The target is a protein from Duncaniella that contains an RNA polymerase alpha subunit C-terminal domain. The site spans helices and adjoining loops, with hydrophobic side chains flanked by charged ones.

Target sequence: MFDTPSTSNEFDKYDEPRLHMERLLKAHLVEFDISLRILCPLEKAGIRTLGDLVNQTAKGLRKINQLGRISVETLEKFLAYHGLSLAK

The starting design is an 86-residue minibinder: ESEEEEIVRELGKIFYKAMVIKIGDRKEARKFRKKFKRKIRRMFKKGMSEDEVYDRADEIFKRALRLGGDDLYDFMMNMLDDDDDE

Predicted starting complex, target first:
Amino acid sequence: MFDTPSTSNEFDKYDEPRLHMERLLKAHLVEFDISLRILCPLEKAGIRTLGDLVNQTAKGLRKINQLGRISVETLEKFLAYHGLSLAK
Amino acid sequence: ESEEEEIVRELGKIFYKAMVIKIGDRKEARKFRKKFKRKIRRMFKKGMSEDEVYDRADEIFKRALRLGGDDLYDFMMNMLDDDDDE
Repeated sequence: MFDTPSTSNEFDKYDEPRLHMERLLKAHLVEFDISLRILCPLEKAGIRTLGDLVNQTAKGLRKINQLGRISVETLEKFLAYHGLSLAK
Repeated sequence: ESEEEEIVRELGKIFYKAMVIKIGDRKEARKFRKKFKRKIRRMFKKGMSEDEVYDRADEIFKRALRLGGDDLYDFMMNMLDDDDDE
């Protein structure tokens, strides 16, 4: 059943990195190993997916109540692990 | 709403969302949220600080995320029983 037709190479290579990034950015933050202390204020601020998170600046995150410098550093390291970073 | 009840509500909301994603069953996820919220309330009733409640709630949350199938169900069904163990 599963095979590799002549166009599968083009489809697989072209779509695989894009599909991975699209799925990653749509993933809800609750799915990851992020502490509730960080998840709770993010949720209250409407920051719910990885896509939402990468649209934030570090300065913007620091304005959110209960998100201190250490929490923002934790999020930066988490994003870097996934090949992502906060906005500038 | 009290500060403690706000925490219970917000943590329950996150737990519910995670369980819906994990198990794909809103009815069961609502039951899990109810048990989780009751556990958090008991922590406050025992005099635990907000810091202690967040730490313990985080342990429960992460364990629920790691478990699957019947193990998750058993964990949730027995979660409140551990508090009654004296």

Every structure and binding effect described here is a computational prediction, not a measurement.

On the binder's helix 1, L11, I14 and A18 cover target V30, L36, L39 and C40, while E6 and K17 form salt bridges with target K44 and E43, respectively. On helix 3, Y54, D58 and F61 gather around target L36, and D51 and D55 pair with target R37. Each step edits the working design, meaning the best one so far.

Q: Do K17->W and L65->P disrupt the binder's association with the target?

A: Yes, predicted association weakens. Binder K17 pairs with target E43, whereas tryptophan gives up that salt bridge and rests against target H28. Binder L65 only grazes target V30, but its replacement keeps no steady contact, and proline may distort helix 3. Either edit could be responsible, and neither is kept.

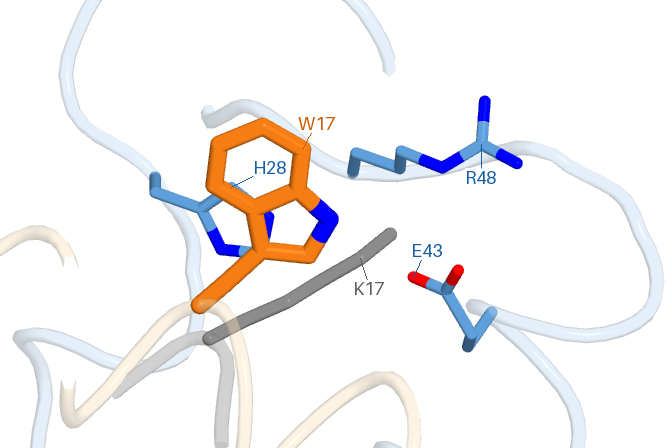
K17->W beside target H28, E43 and R48, with the old side chain gray, the new one orange and target residues blue. Each close-up shows one of several predicted models, with close polar atoms joined by dashes; the text follows the consensus of the predictions, so the two can differ.

Q: A basic question, but what do E10->K and L11->E do to affinity?

A: They sharply reduce predicted affinity and are dropped. Binder position 10 now puts a positive charge beside target K44, which also loses its salt bridge to binder E6. Position 11 still meets target L36, but with a carboxylate in place of a hydrophobic group. Both mismatches plausibly contribute.

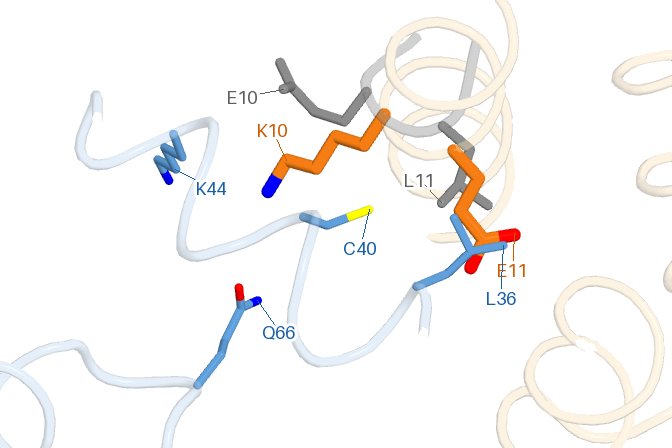
E10->K and L11->E with target L36, C40, K44 and Q66.

Q: If we swap in E10->M and K13->Q, does the binder hold on any differently?

A: Not really; the modelled hold is about the same. Methionine keeps the contact with target K44 and adds E43. Binder Q13 hydrogen-bonds to that same glutamate, where lysine had no steady partner. These extra contacts bring no clear benefit, so the working design stays.

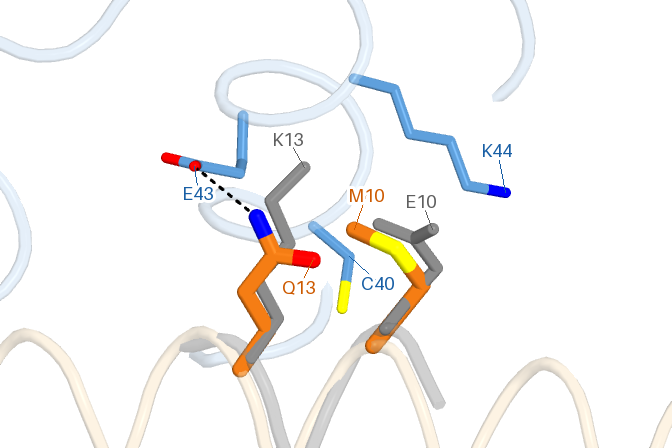
E10->M and K13->Q with target C40, E43 and K44.

Q: Is binding worse or better with A18->F, D58->H and F61->W?

A: Worse, by prediction. Binder F18 still meets target V30, and binder W61 keeps target L36 while trading L39 for V30. Histidine at 58 hydrogen-bonds to target D33 but loses aspartate's bond to the backbone of target L36. That loss or the combined bulk may be the cost, and the edits are discarded.

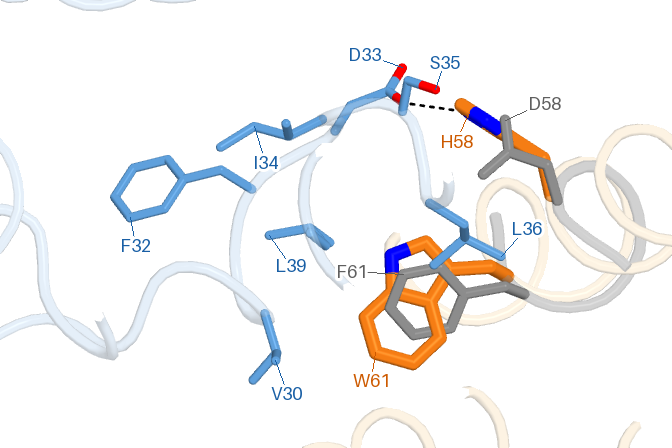
F61->W and D58->H with target V30, D33, S35, L36 and L39.

Q: Do K13->H, Y54->D and D58->I rate as positive, negative or null for affinity?

A: Strongly negative, the prediction suggests, so none is kept. The variant has no reliable placement on the target, leaving its contacts unknown. The edits remove the binder's ring against target L36 and R37 and the carboxylate that bonds to the L36 backbone, which may unseat helix 3.

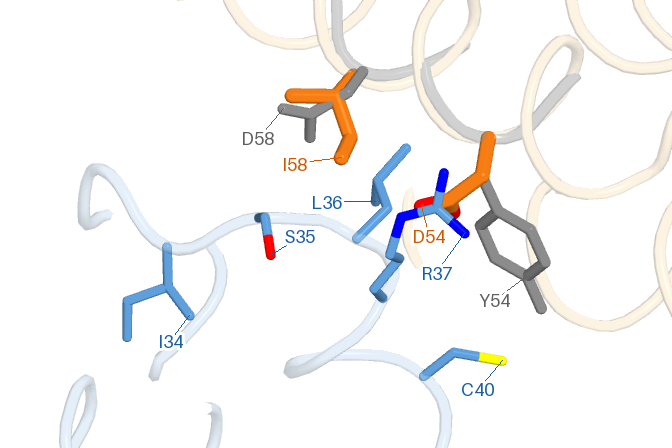
Y54->D and D58->I, laid onto the working design's pose, with target S35, L36, R37 and C40.

Q: Do I14->T, D51->L and D58->V disrupt association?

A: Yes, severely in the model, and no trustworthy bound arrangement emerges. Binder I14 normally nestles among target V30, L39, C40 and E43, and threonine is smaller and more polar. The other edits remove the acids that engage target R37 and the L36 backbone. Their effects can't be separated, and all are dropped.

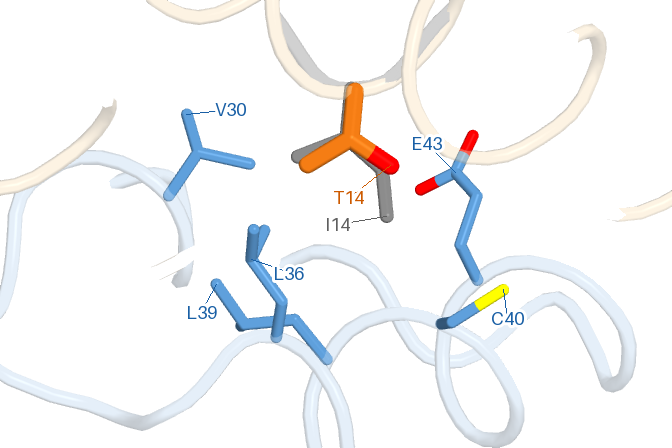
I14->T, laid onto the working design's pose, with target V30, L36, L39, C40 and E43.

Q: What do K17->Q and Y54->D do to affinity?

A: They greatly reduce computed affinity and are set aside. Binder Q17 offers target E43 a hydrogen bond in place of a salt bridge, although binder K13 takes up that pairing. Binder D54 gains a salt bridge with target R37 but leaves L36. The new charge pairs apparently fail to cover the losses.

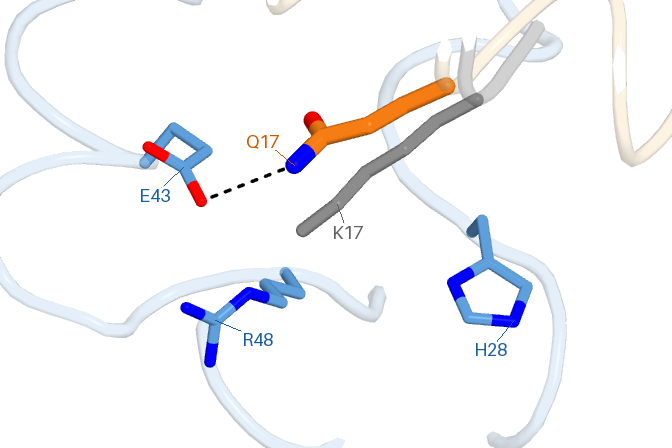
K17->Q with target H28, E43 and R48.

Q: With L11->M, Y54->E and F61->R swapped in, does the binder's hold change?

A: Yes, it is predicted to lose much of its hold, so the working design stands. Binder M11 still meets target L36, while binder E54 leaves that leucine and pairs with target R37. Binder R61 hydrogen-bonds to the backbone of target V30 and I34 but loses L39. Putting its charge against target L36 may be costly, though no edit is isolated here.

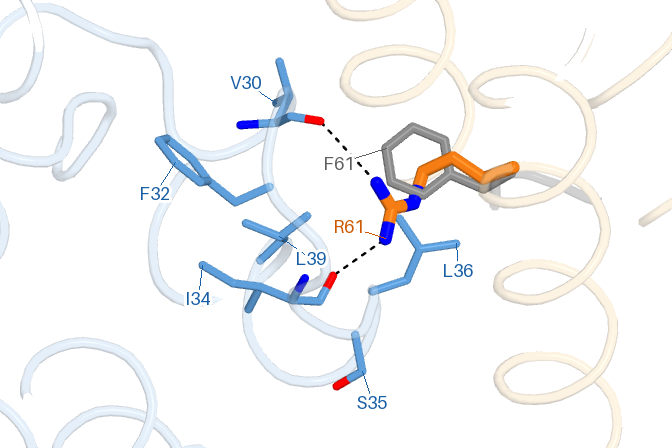
F61->R with target V30, I34, L36 and L39.

Q: Is binding worse or better with E10->T, K17->R and F61->H?

A: Neither; predicted binding is about level, and the edits aren't carried forward. Binder T10 touches target C40 and E43 as well as K44. Arginine at 17 preserves the salt bridge to target E43 and also reaches H28, V30 and R48. Binder H61 keeps target L36 and exchanges L39 for a hydrogen bond to the V30 backbone. Gains and losses may cancel.

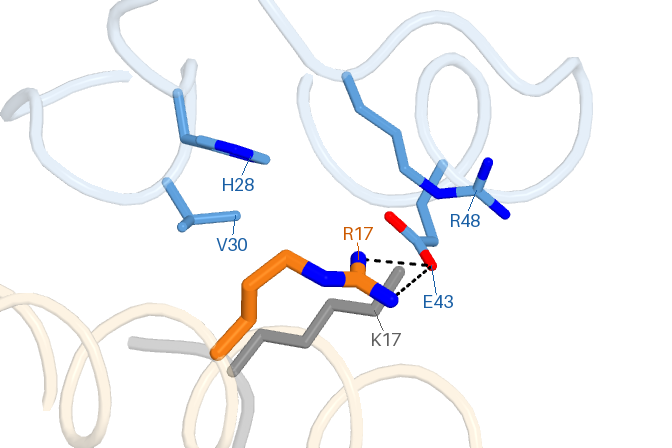
K17->R with target H28, V30, E43 and R48.

Q: How do K13->E and F61->I rate for affinity: positive, negative or null?

A: Most likely negative, with a large predicted drop, so both are discarded. Binder position 13 has no steady contact before or after, though glutamate adds negative charge in the neighborhood of target E43. Binder I61 keeps target L36 but loses L39, and binder D58 loses its hydrogen bond to the target backbone. Isoleucine, branched close to the backbone, may alter how helix 3 sits.

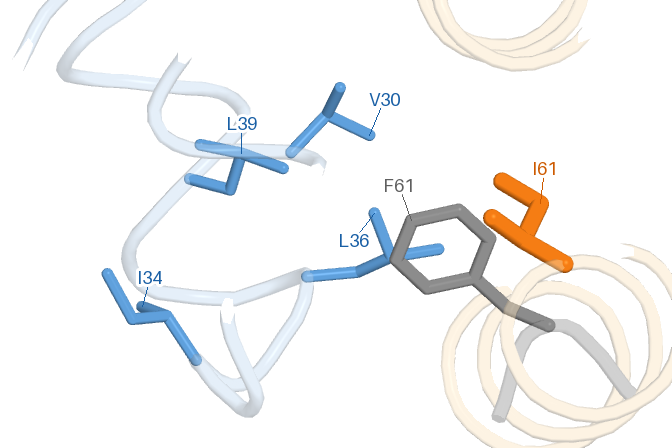
F61->I with target V30, I34, L36 and L39.

Q: Is association disrupted by E6->W and D58->M?

A: Yes, modelled association is far weaker, with no dependable pose to inspect. Tryptophan can't reproduce binder E6's salt bridge with target K44, and methionine is a poor substitute for binder D58 as a hydrogen-bond partner for the target backbone. Either loss could matter, and neither edit stays.

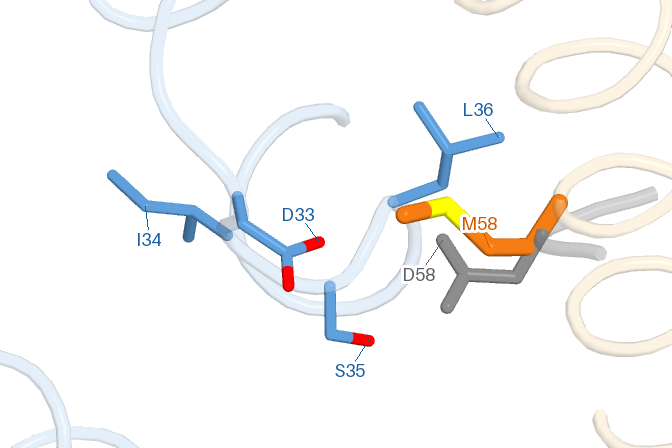
D58->M with target D33, I34, S35 and L36.

Q: Put simply, what do I14->V and K17->R do to affinity?

A: They raise predicted affinity, and both enter the working design. Valine keeps position 14 hydrophobic, retaining target L39, C40 and E43 while exchanging V30 for L36. Arginine keeps the salt bridge to target E43, adds a hydrogen bond to H28 and lies against R48 despite their like charges. Its broad guanidinium group may suit this polar edge, but arginine also appears in an earlier neutral step, so credit goes to the pair.

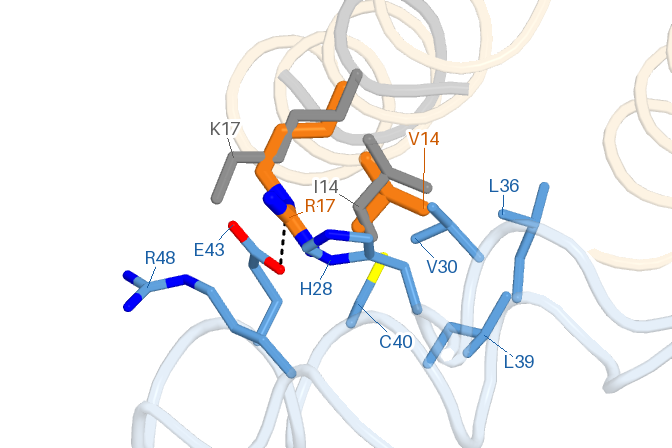
I14->V and K17->R with target H28, V30, L36, L39, C40, E43 and R48.

Q: If we swap in A18->F and L65->Y, does the binder hold on any differently?

A: Yes, its computed hold weakens, and both are dropped. Binder Y65 turns a glancing contact into packing against target E31 and F32, plus a hydrogen bond to the E31 backbone. Binder F18 stays on target V30. Meanwhile binder V14 loses target L36 and binder F61 loses target L39, suggesting that bulk at the edge loosens the center.

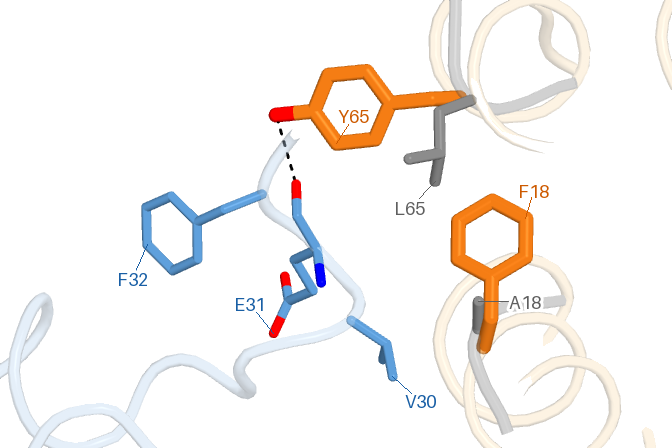
L65->Y and A18->F with target V30, E31 and F32.

Q: Is binding worse or better with I21->V, F61->L and L65->M?

A: Better, by prediction, and all three join the working design. Binder V21 retains target H28 and E31 and adds V30. Binder L61 keeps target L36 but not L39, and binder M65 only brushes the surface. Elsewhere, binder R17 trades its bond to target H28 for contact with V30, and binder K62 hydrogen-bonds to the backbone of target I34. The helices may settle more comfortably, although contacts alone don't explain why the leucine variant fares so differently from the earlier isoleucine one.

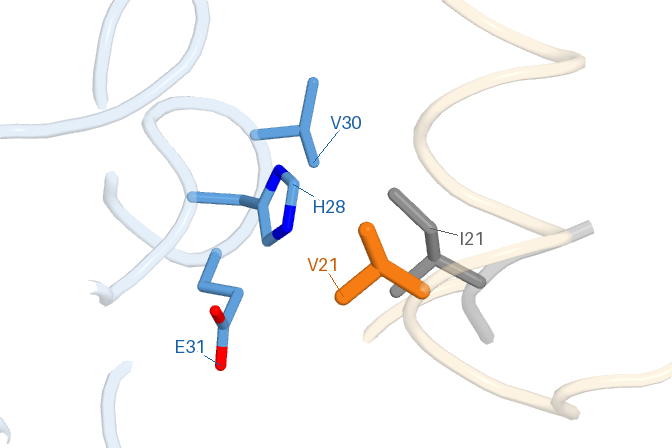
I21->V with target H28, V30 and E31.

Q: Are A18->P, D51->F and M65->R positive, negative or null for affinity?

A: Strongly negative in the model, which finds no convincing placement, so none is retained. Proline may distort helix 1 where binder A18 meets target V30, and phenylalanine removes binder D51's charge pairing with target R37. What arginine does at the lightly engaged position 65 is unclear.

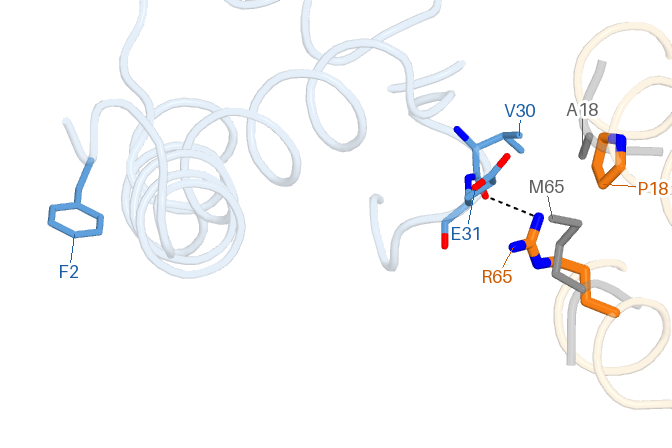
M65->R and A18->P with target F2, V30 and E31.

Q: Do E6->S, R17->Q and A57->Q disrupt association?

A: Yes, predicted association falls steeply, and the edits are discarded. Binder S6 loses target K44, and binder Q17 merely skims the target residues that arginine rested against. Position 57 hardly reaches target L36 in either form. Losing the salt bridges to both target K44 and E43 is the likeliest explanation.

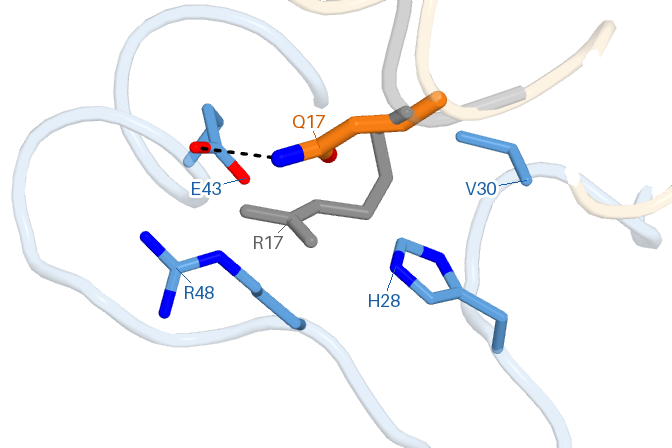
R17->Q with target H28, V30, E43 and R48.

Q: What do K13->S, Y54->E and K62->F do to affinity?

A: They leave predicted affinity about where it is, so the working design stays. Binder position 13 remains peripheral, while binder F62 packs against target D33 and I34, giving up lysine's backbone hydrogen bond. Binder E54 again exchanges target L36 for a salt bridge with R37. An acid at 54 can therefore be tolerated, and its earlier poor showings may reflect the accompanying edits or the different background.

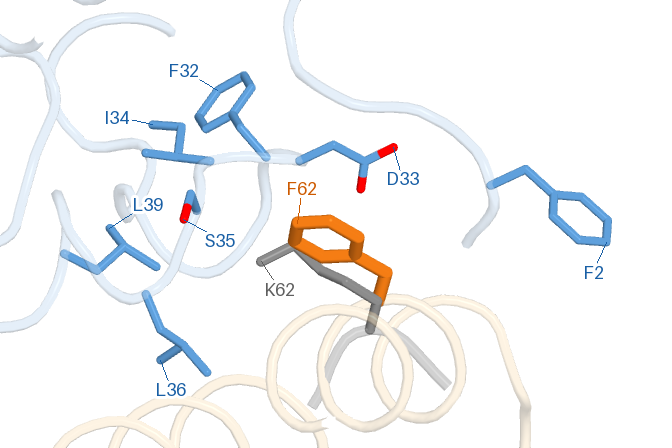
K62->F with target F32, D33, I34 and S35.

The best design overall carries I14->V, K17->R, I21->V, F61->L and L65->M. It has a confidently modelled interface and is predicted to bind better than the start.

Final sequence: ESEEEEIVRELGKVFYRAMVVKIGDRKEARKFRKKFKRKIRRMFKKGMSEDEVYDRADEILKRAMRLGGDDLYDFMMNMLDDDDDE

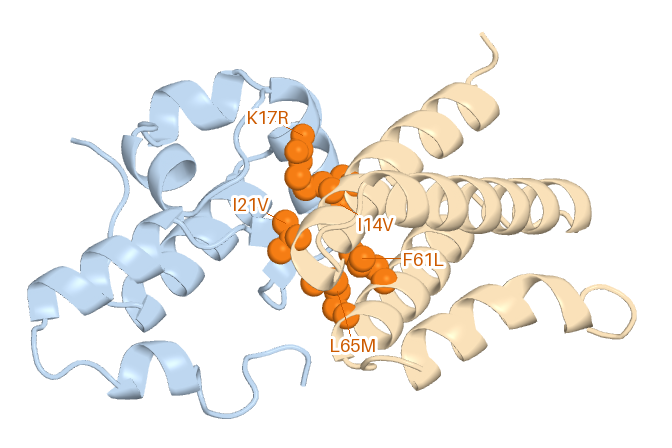
The whole final complex, with the target pale blue, the binder pale orange and side chains that differ from the start as orange spheres.

The predictions favor a binder that covers target V30, L36, L39 and C40 with modestly sized hydrophobic side chains: leucine at binder positions 11 and 61, valine at 14 and 21, and alanine at 18. Around that center they favor matched polar partners: binder R17 for target E43, binder E6 for target K44, binder D51 and D55 for target R37, and binder D58 for the backbone of target L36. Binder positions 10, 13, 54 and 62 accept some substitutions in the right company.

Because the edits come in groups, the cautions are inferences. The predictions argue against charges at binder positions 11 and 61, lysine at 10 beside target K44, a bulky ring at 18, and proline in either contacting helix. Most consistently, every variant that gives up the positive charge at 17 or the aspartate at 58 is predicted to bind less well.